# Varying a minibinder against a bacterial ATPase

This site on a bacterial ATPase posed two chemical problems at once. A strand edge offered backbone hydrogen bonds, while the neighboring helix mixed hydrophobic side chains with charges of both signs. The 79-residue minibinder met this surface with a strand and a helix of its own.

Target sequence: MFSIEVSSRSDAAVAAALSRRYAREHGLPARASAEVAVVVSELATNLVRHAGGRGWVELWREPEWLCIRSTDRGPGMADPSRLFSGREEGRPGPLPGESLGEGGAAVRRLSDSVHVANRDGGGLEVVARKRVVHEKRRQA

Starting binder: DIRILAPKEEKDGIAVEAYLKEGGNIYRMDLFLTNSGKITFKVYNETKKEDADPKDVKEFVRYVKDYAREYMRVLKAMQ

Folding the sequences together gives this model.
């Protein structure tokens, strides 16, 4: 696991750059690694913009996934699933702070899955996952 | 497991504090990167309460150095 505290736009930019390197070193090809950097950039910028400028971005590897988590110490959301969604048809528009709009769309588009939940003890957690595809191995 | 805290920006460089949890030990690294590019650092084993040899945690040291250099590059680009 690789974890970076984010409290400024500089931290966010660095988190994105190092996340790209982490992804390359942990089995992702160049394009997917660049996509990881974009996802991290959006999540880290959200921490700066919305969470009082303090939070964490974490990366780790699972057998078939590269995982990205952002956490903040803000108030959370009544419905965390709306953080990265656009407006739902037939509803009033999102309340302030309920959606990241285009940033959230990018995170969902570039990730194979995204989960959002309130943290125990306060704050919001986002977990984005990208599948790691292995080339077929030679027979042993 | 590597955890890097947000750097402290100082007049002559940046101070970076980082932690590694590995093998039942918690290591702390304190790094300073000057505006001219010089790095000084120490690694401490918090679990055993003693200095640690950087060679025992090479990947950790590399990640923290890389973080510091990238942070400085970003700071200079934003000025």
């Amino acid at each position: 696991m690789f974890s970076i505290e984010v409290s400024s736009r500089s931290d966010a930019a660095v988190a994105a750059a190092l996340s790209r390197r982490y992804a390359r070193e942990h089995g992702l090809p160049a394009r997917a690694s660049a996509e990881v950097a974009v996802v991290v950039s959006e999540l880290a910028t959200n921490l700066v913009r919305h969470a009082g400028g303090r939070g964490w971005v974490e990366l780790w590897r699972e057998p078939e996934w590269l995982c990205i988590r952002s956490t903040d110490r803000g108030p959370g959301m009544a419905d965390p699933s709306r953080l990265f969604s656009g407006r739902e048809e037939g509803r009033p528009g999102p309340l302030p702070g309920e959606s990241l709009g285009e940033g959230g769309a990018a995170v969902r588009r570039l990730s194979d899955s995204v989960h959002v939940a309130n943290r125990d003890g306060g704050g919001l957690e986002v977990v984005a996952r990208k599948r790691v595809v292995h080339e077929k191995r030679r027979q042993a | 497991d590597i955890r890097i805290l947000a750097p402290k920006e100082e007049k002559d460089g940046i101070a970076v504090e980082a932690y590694l949890k590995e093998g039942g030990n918690i290591y702390r690294m304190d790094l300073f990167l000057t505006n001219s590019g010089k790095i000084t650092f120490k690694v401490y084993n918090e679990t055993k309460k003693e200095d640690a040899d950087p060679k025992d945690v090479k990947e950790f040291v590399r990640y923290v150095k890389d973080y510091a250099r990238e942070y400085m590059r970003v700071l200079k680009a934003m000025q």

All structures and binding effects were computed, and none was checked by experiment. Each mutant was compared with the reference, the best design up to that point, beginning with the starting binder. Substituted positions always belong to the binder.

## V to I at position 74

V74, on the binder helix, rested against target S10, A13 and V14. Isoleucine left computed binding about the same and was not kept. It touched target A13 and V14 but lost S10, and binder R3 lost target S3. The extra carbon apparently added nothing useful.

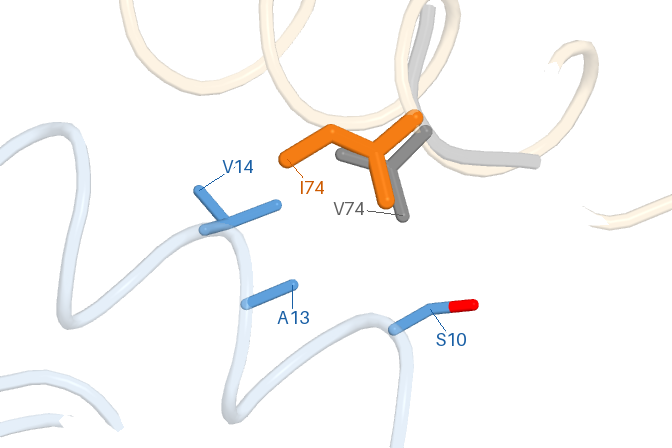
V to I at position 74 beside target S10, A13 and V14, with the old side chain gray, the new one orange and the target blue. Each close-up shows one of several predicted models, with close polar atoms joined by dashes; some don't hold up in repeat predictions, and the text doesn't count them.

## Y to A at position 63 and E to G at position 70

In the helix, Y63 touched target F2 and Y22 and hydrogen-bonded to E25, while binder E70 lay against target V14 and A17. The calculation disfavored this mutant and gave no reliable bound structure. Lost side-chain contacts or glycine's poor helix propensity could have been responsible.

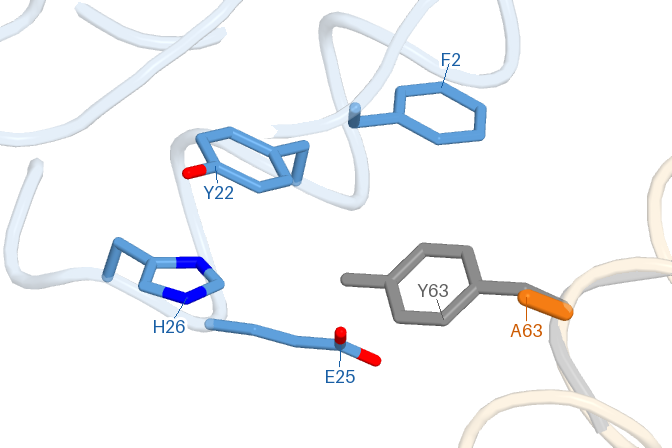
Y to A at position 63, overlaid on the reference pose, with target F2, Y22, E25 and H26.

## I to W at position 4

Binder I4 paired its strand backbone with target S3 and E5 and leaned on target F2. With tryptophan, computed binding went down. The binder's placement became uncertain, perhaps because the large ring crowded the paired strands.

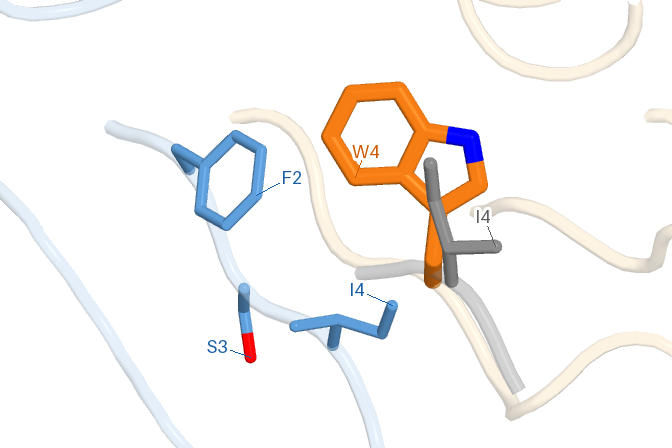
I to W at position 4 near target F2, S3 and I4.

## I to M at position 2

I2, on the same strand, made backbone hydrogen bonds with target M1 and S3. Methionine made little predicted difference, so the reference stood. Both backbone pairings survived, and an added contact with target F2 brought no evident benefit.

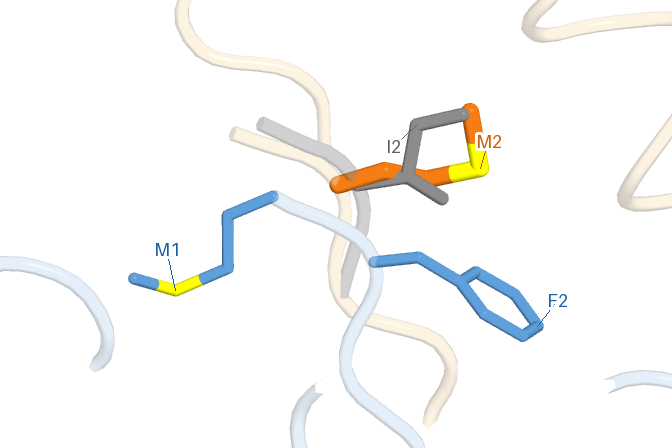
I to M at position 2 near target M1 and F2, with the reference overlaid on the new pose.

## R to K at position 62

The helix residue R62 formed a salt bridge with target E25 but sat near the positive target R21. Computed binding was essentially unchanged with lysine, and arginine stayed. K62 made no lasting target contact, so the lost attraction and relieved repulsion may have cancelled.

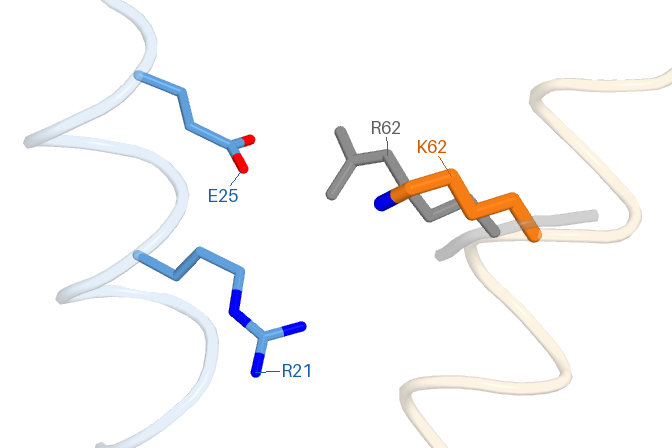
R to K at position 62 with target R21 and E25.

## Y to M at position 63 and Y to R at position 67

Y63 contacted target F2, Y22 and E25. One turn along, binder Y67 covered target I4, V14 and L18 and hydrogen-bonded to D11. The pair was predicted to weaken binding, and no dependable arrangement emerged. A charge over hydrophobic residues may have been costly, as may losing the hydrogen bond to target E25.

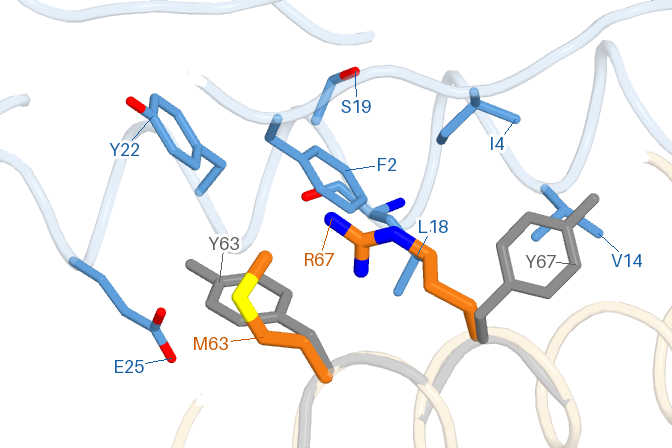
Y to M at position 63 and Y to R at position 67, overlaid on the reference pose, with target residues including F2, V14, L18 and E25.

## R to N at position 3 and A to H at position 6

R3 lay against target S3 and W56, and binder A6, in the loop after the strand, touched target E5 and made a backbone hydrogen bond to it. Computed binding fell. The new contacts could not be assigned, though asparagine may have been too short or histidine too bulky.

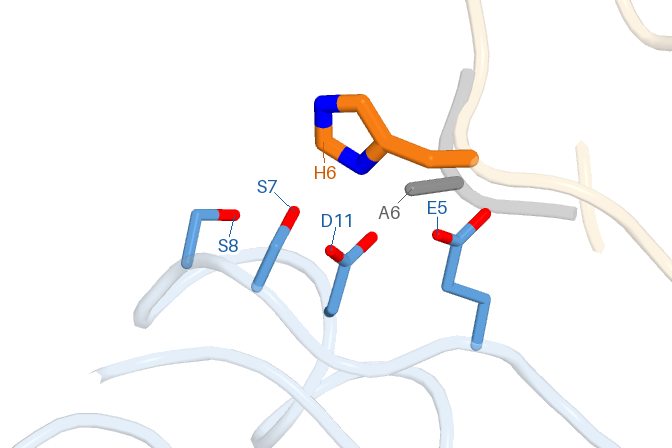
A to H at position 6 near target E5, S7, S8 and D11.

## I to W at position 2

I2 paired with target M1 and S3 through its backbone. Tryptophan was disfavored by the calculation, and the complex was poorly defined. Since methionine had been tolerated, the ring's rigid bulk was a plausible cause.

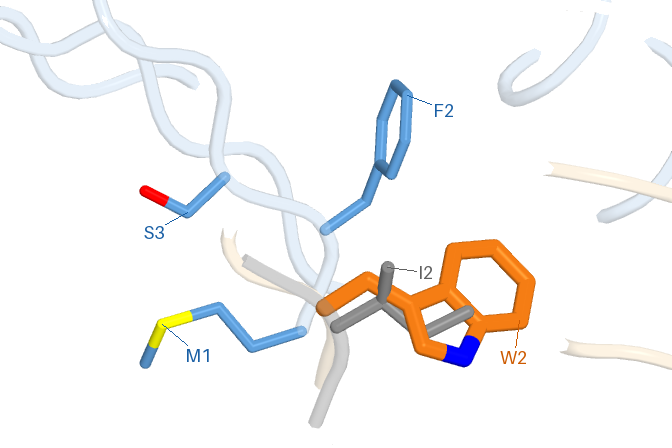
I to W at position 2, overlaid on the reference pose, with target M1, F2 and S3.

## D to I at position 1 and I to H at position 4

D1 touched target M1, while binder I4 met target F2 and paired with S3 and E5. Together the substitutions lowered computed binding, leaving no trustworthy geometry. Polar histidine may have suited target F2 poorly, but its effect was not isolated.

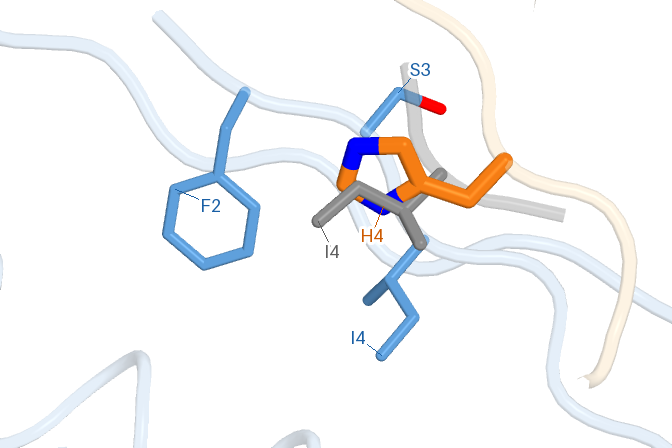
I to H at position 4 beside target F2, S3 and I4.

## I to V at position 4

This substitution trimmed one carbon from the side chain touching target F2. Computed binding held roughly steady, and isoleucine was retained. Both V4 and binder Y63 lost contact with target F2, but the backbone bonds to target S3 and E5 remained. Valine's preference for strands may have preserved the pairing.

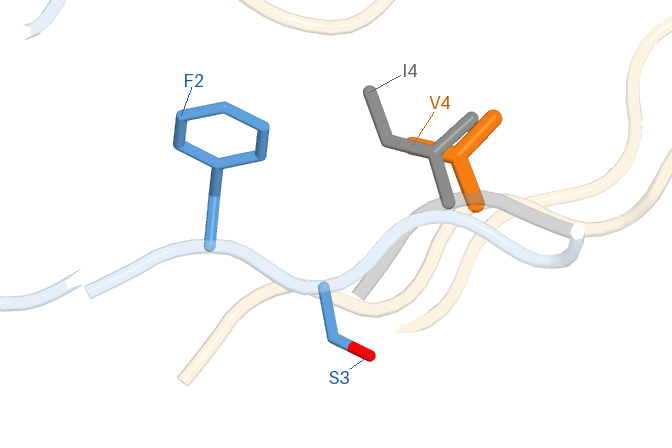
I to V at position 4 beside target F2 and S3.

## Y to Q at position 67 and Y to T at position 71

Y67 covered target I4, V14 and L18 and hydrogen-bonded to D11, while binder Y71 rested on target S10, D11 and V14. The calculation favored this mutant, which became the reference. Q67 touched only target L18, and T71 just grazed target V14. These sparser contacts did not explain the gain, although two large rings might have crowded the facing helices.

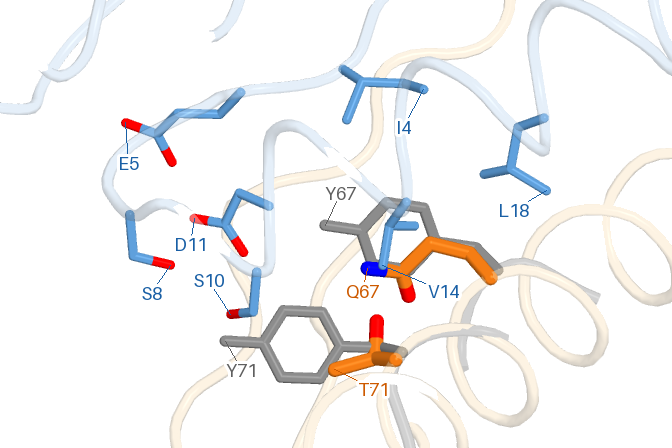
Y to Q at position 67 and Y to T at position 71, with target residues including S10, D11, V14 and L18.

## I to D at position 4 and D to Q at position 66

Binder I4 still leaned on target F2, and the helix residue D66 formed a salt bridge with target R21. Computed binding dropped sharply, with no credible bound model. The mutant probably suffered from placing a charge beside a hydrophobic ring, removing the salt bridge, or both.

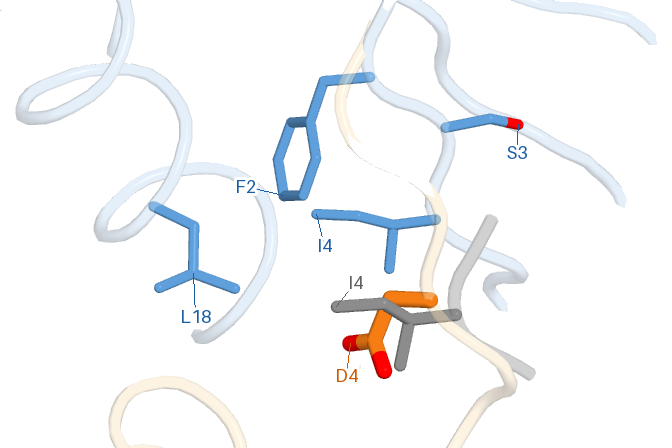
I to D at position 4, overlaid on the reference pose, with target F2, S3, I4 and L18.

## I to Q at position 2 and P to Y at position 7

In this reference, I2 paired with target M1 and S3 and also touched F2, while the loop residue P7 only brushed target D11. The mutant was strongly disfavored by the calculation and could not be placed reliably. Glutamine may have given up hydrophobic contact, and replacing proline may have loosened the loop.

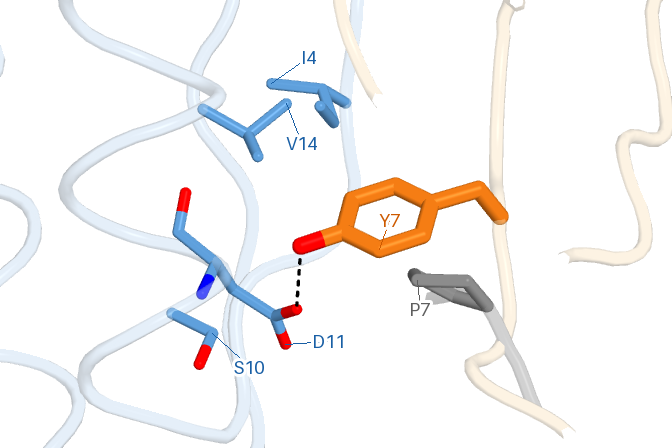
P to Y at position 7 near target I4, S10, D11 and V14.

## I to V at position 4 and E to R at position 70

Binder I4 contacted target F2, and E70 lay against target V14 and A17. The combination was predicted to weaken binding greatly, and its contacts remained unresolved. Valine alone had been neutral in the earlier reference, casting suspicion on R70, which target R21 might have repelled.

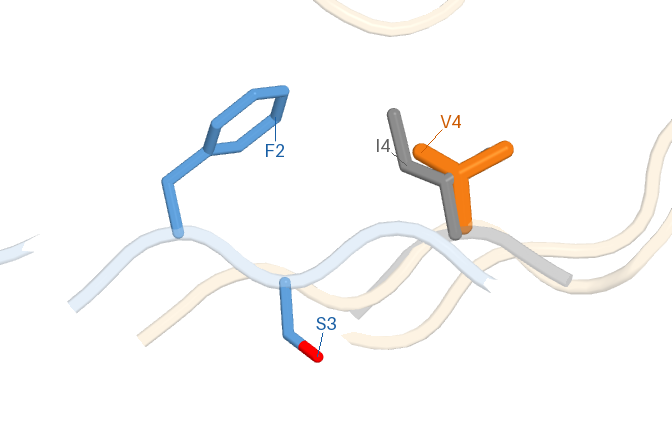
I to V at position 4, overlaid on the reference pose, with target F2 and S3.

## R to K at position 3 and I to V at position 4

R3 rested on target W56, and its neighbor I4 touched target F2 and paired with S3 and E5. Computed binding went down steeply.

K3 touched target W56, L83 and F84 and formed a salt bridge with E58. Binder T71 and L75 also settled against target V14, and binder M78 against target A13. However, binder I2 and V4 both lost their backbone bonds to target S3, binder D1 left target M1, and binder R62 lost its bridge to target E25. The added contacts apparently could not compensate for a partly unpaired strand.

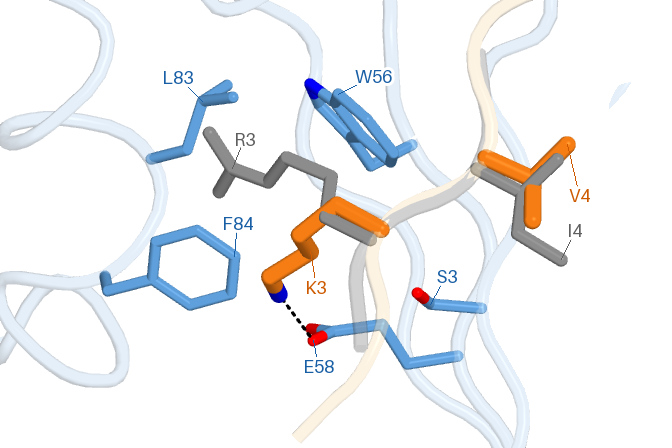
R to K at position 3 and I to V at position 4 near target S3, W56, E58, L83 and F84, with the reference overlaid on the new pose.

## I to A at position 4 and E to F at position 70

The side chain of binder I4 met target F2, and that of E70 met target V14 and A17. The calculation heavily disfavored the pair and produced no convincing complex. Alanine may have supported the strand poorly, or phenylalanine may have crowded the helices.

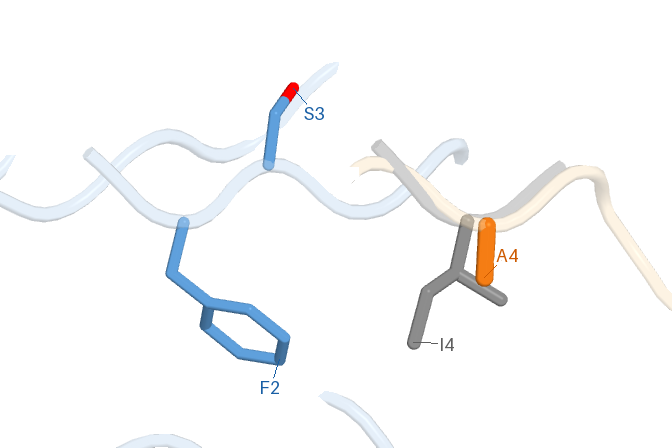
I to A at position 4, overlaid on the reference pose, with target F2 and S3.

## T to K at position 71

T71 had only a glancing contact with target V14. With lysine, computed binding went up, and this mutant became the reference. K71 lay along target S10 and V14, hydrogen-bonded to S8 and S10, and formed a salt bridge with D11. Its long chain probably suited the site by crossing a hydrophobic surface to deliver a positive charge to a polar, acidic patch.

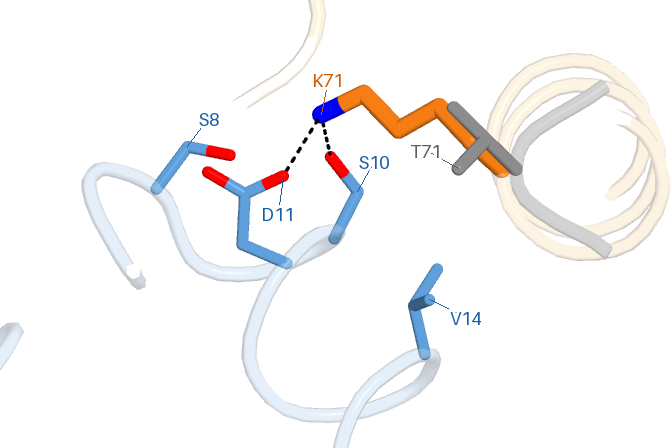
T to K at position 71 with target S8, S10, D11 and V14.

## A to S at position 6 and Y to R at position 63

A6 touched target E5 and made a backbone hydrogen bond to it, while binder Y63 met target F2 and Y22 and hydrogen-bonded to E25. The pair was predicted to strengthen binding and was carried forward.

S6 kept alanine's contacts and added hydrogen bonds to target S7 and D11. R63 still lay against both target rings and now formed a salt bridge with target E25, while binder E70 gained contact with target L18. Either substitution could have helped, since each improved polar pairing while preserving packing.

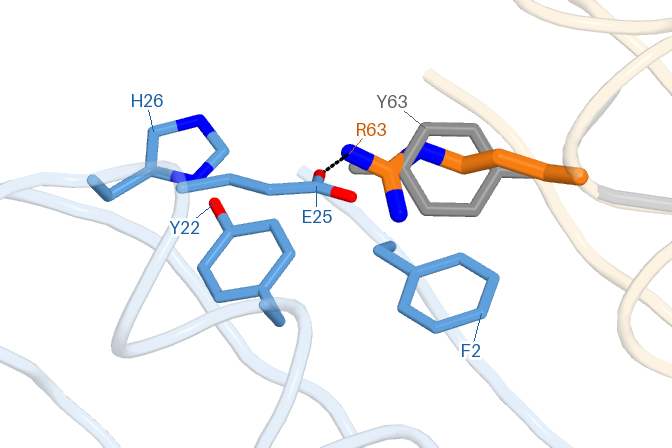
Y to R at position 63 near target F2, Y22, E25 and H26, with the reference overlaid on the new pose.

## What the predictions favor at this site

The best design carried S6, R63, Q67 and K71. Its computed binding was far stronger than that of the starting binder, and its interface was modeled with confidence.

Final binder: DIRILSPKEEKDGIAVEAYLKEGGNIYRMDLFLTNSGKITFKVYNETKKEDADPKDVKEFVRRVKDQAREKMRVLKAMQ

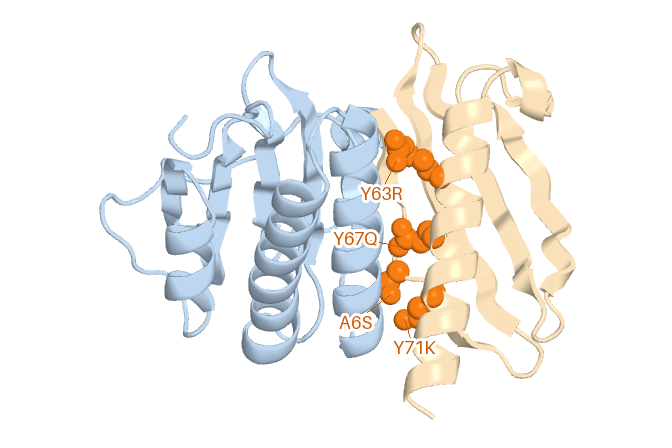
The whole final complex, with the target pale blue, the binder pale orange and side chains that differ from the start as orange spheres.

The predictions favor a binder strand fully paired with target M1, S3 and E5. Medium-sized hydrophobic side chains at positions 2 and 4 suit target F2, while binder R3 and L5 cover target W56. In the following loop, a small hydroxyl side chain at position 6 can reach target S7 and D11.

Along the helix, they favor long side chains with polar tips: R63 for target E25, Q67 over target V14 and L18, E70 for target R21, and K71 for target D11. Of the retained substitutions, only K71 was assessed alone.

They argue against tryptophan at positions 2 or 4. Less certainly, because these changes came in pairs, they also discourage polar or very small residues at position 4, replacing E70, and trading strand pairing for extra side-chain contacts.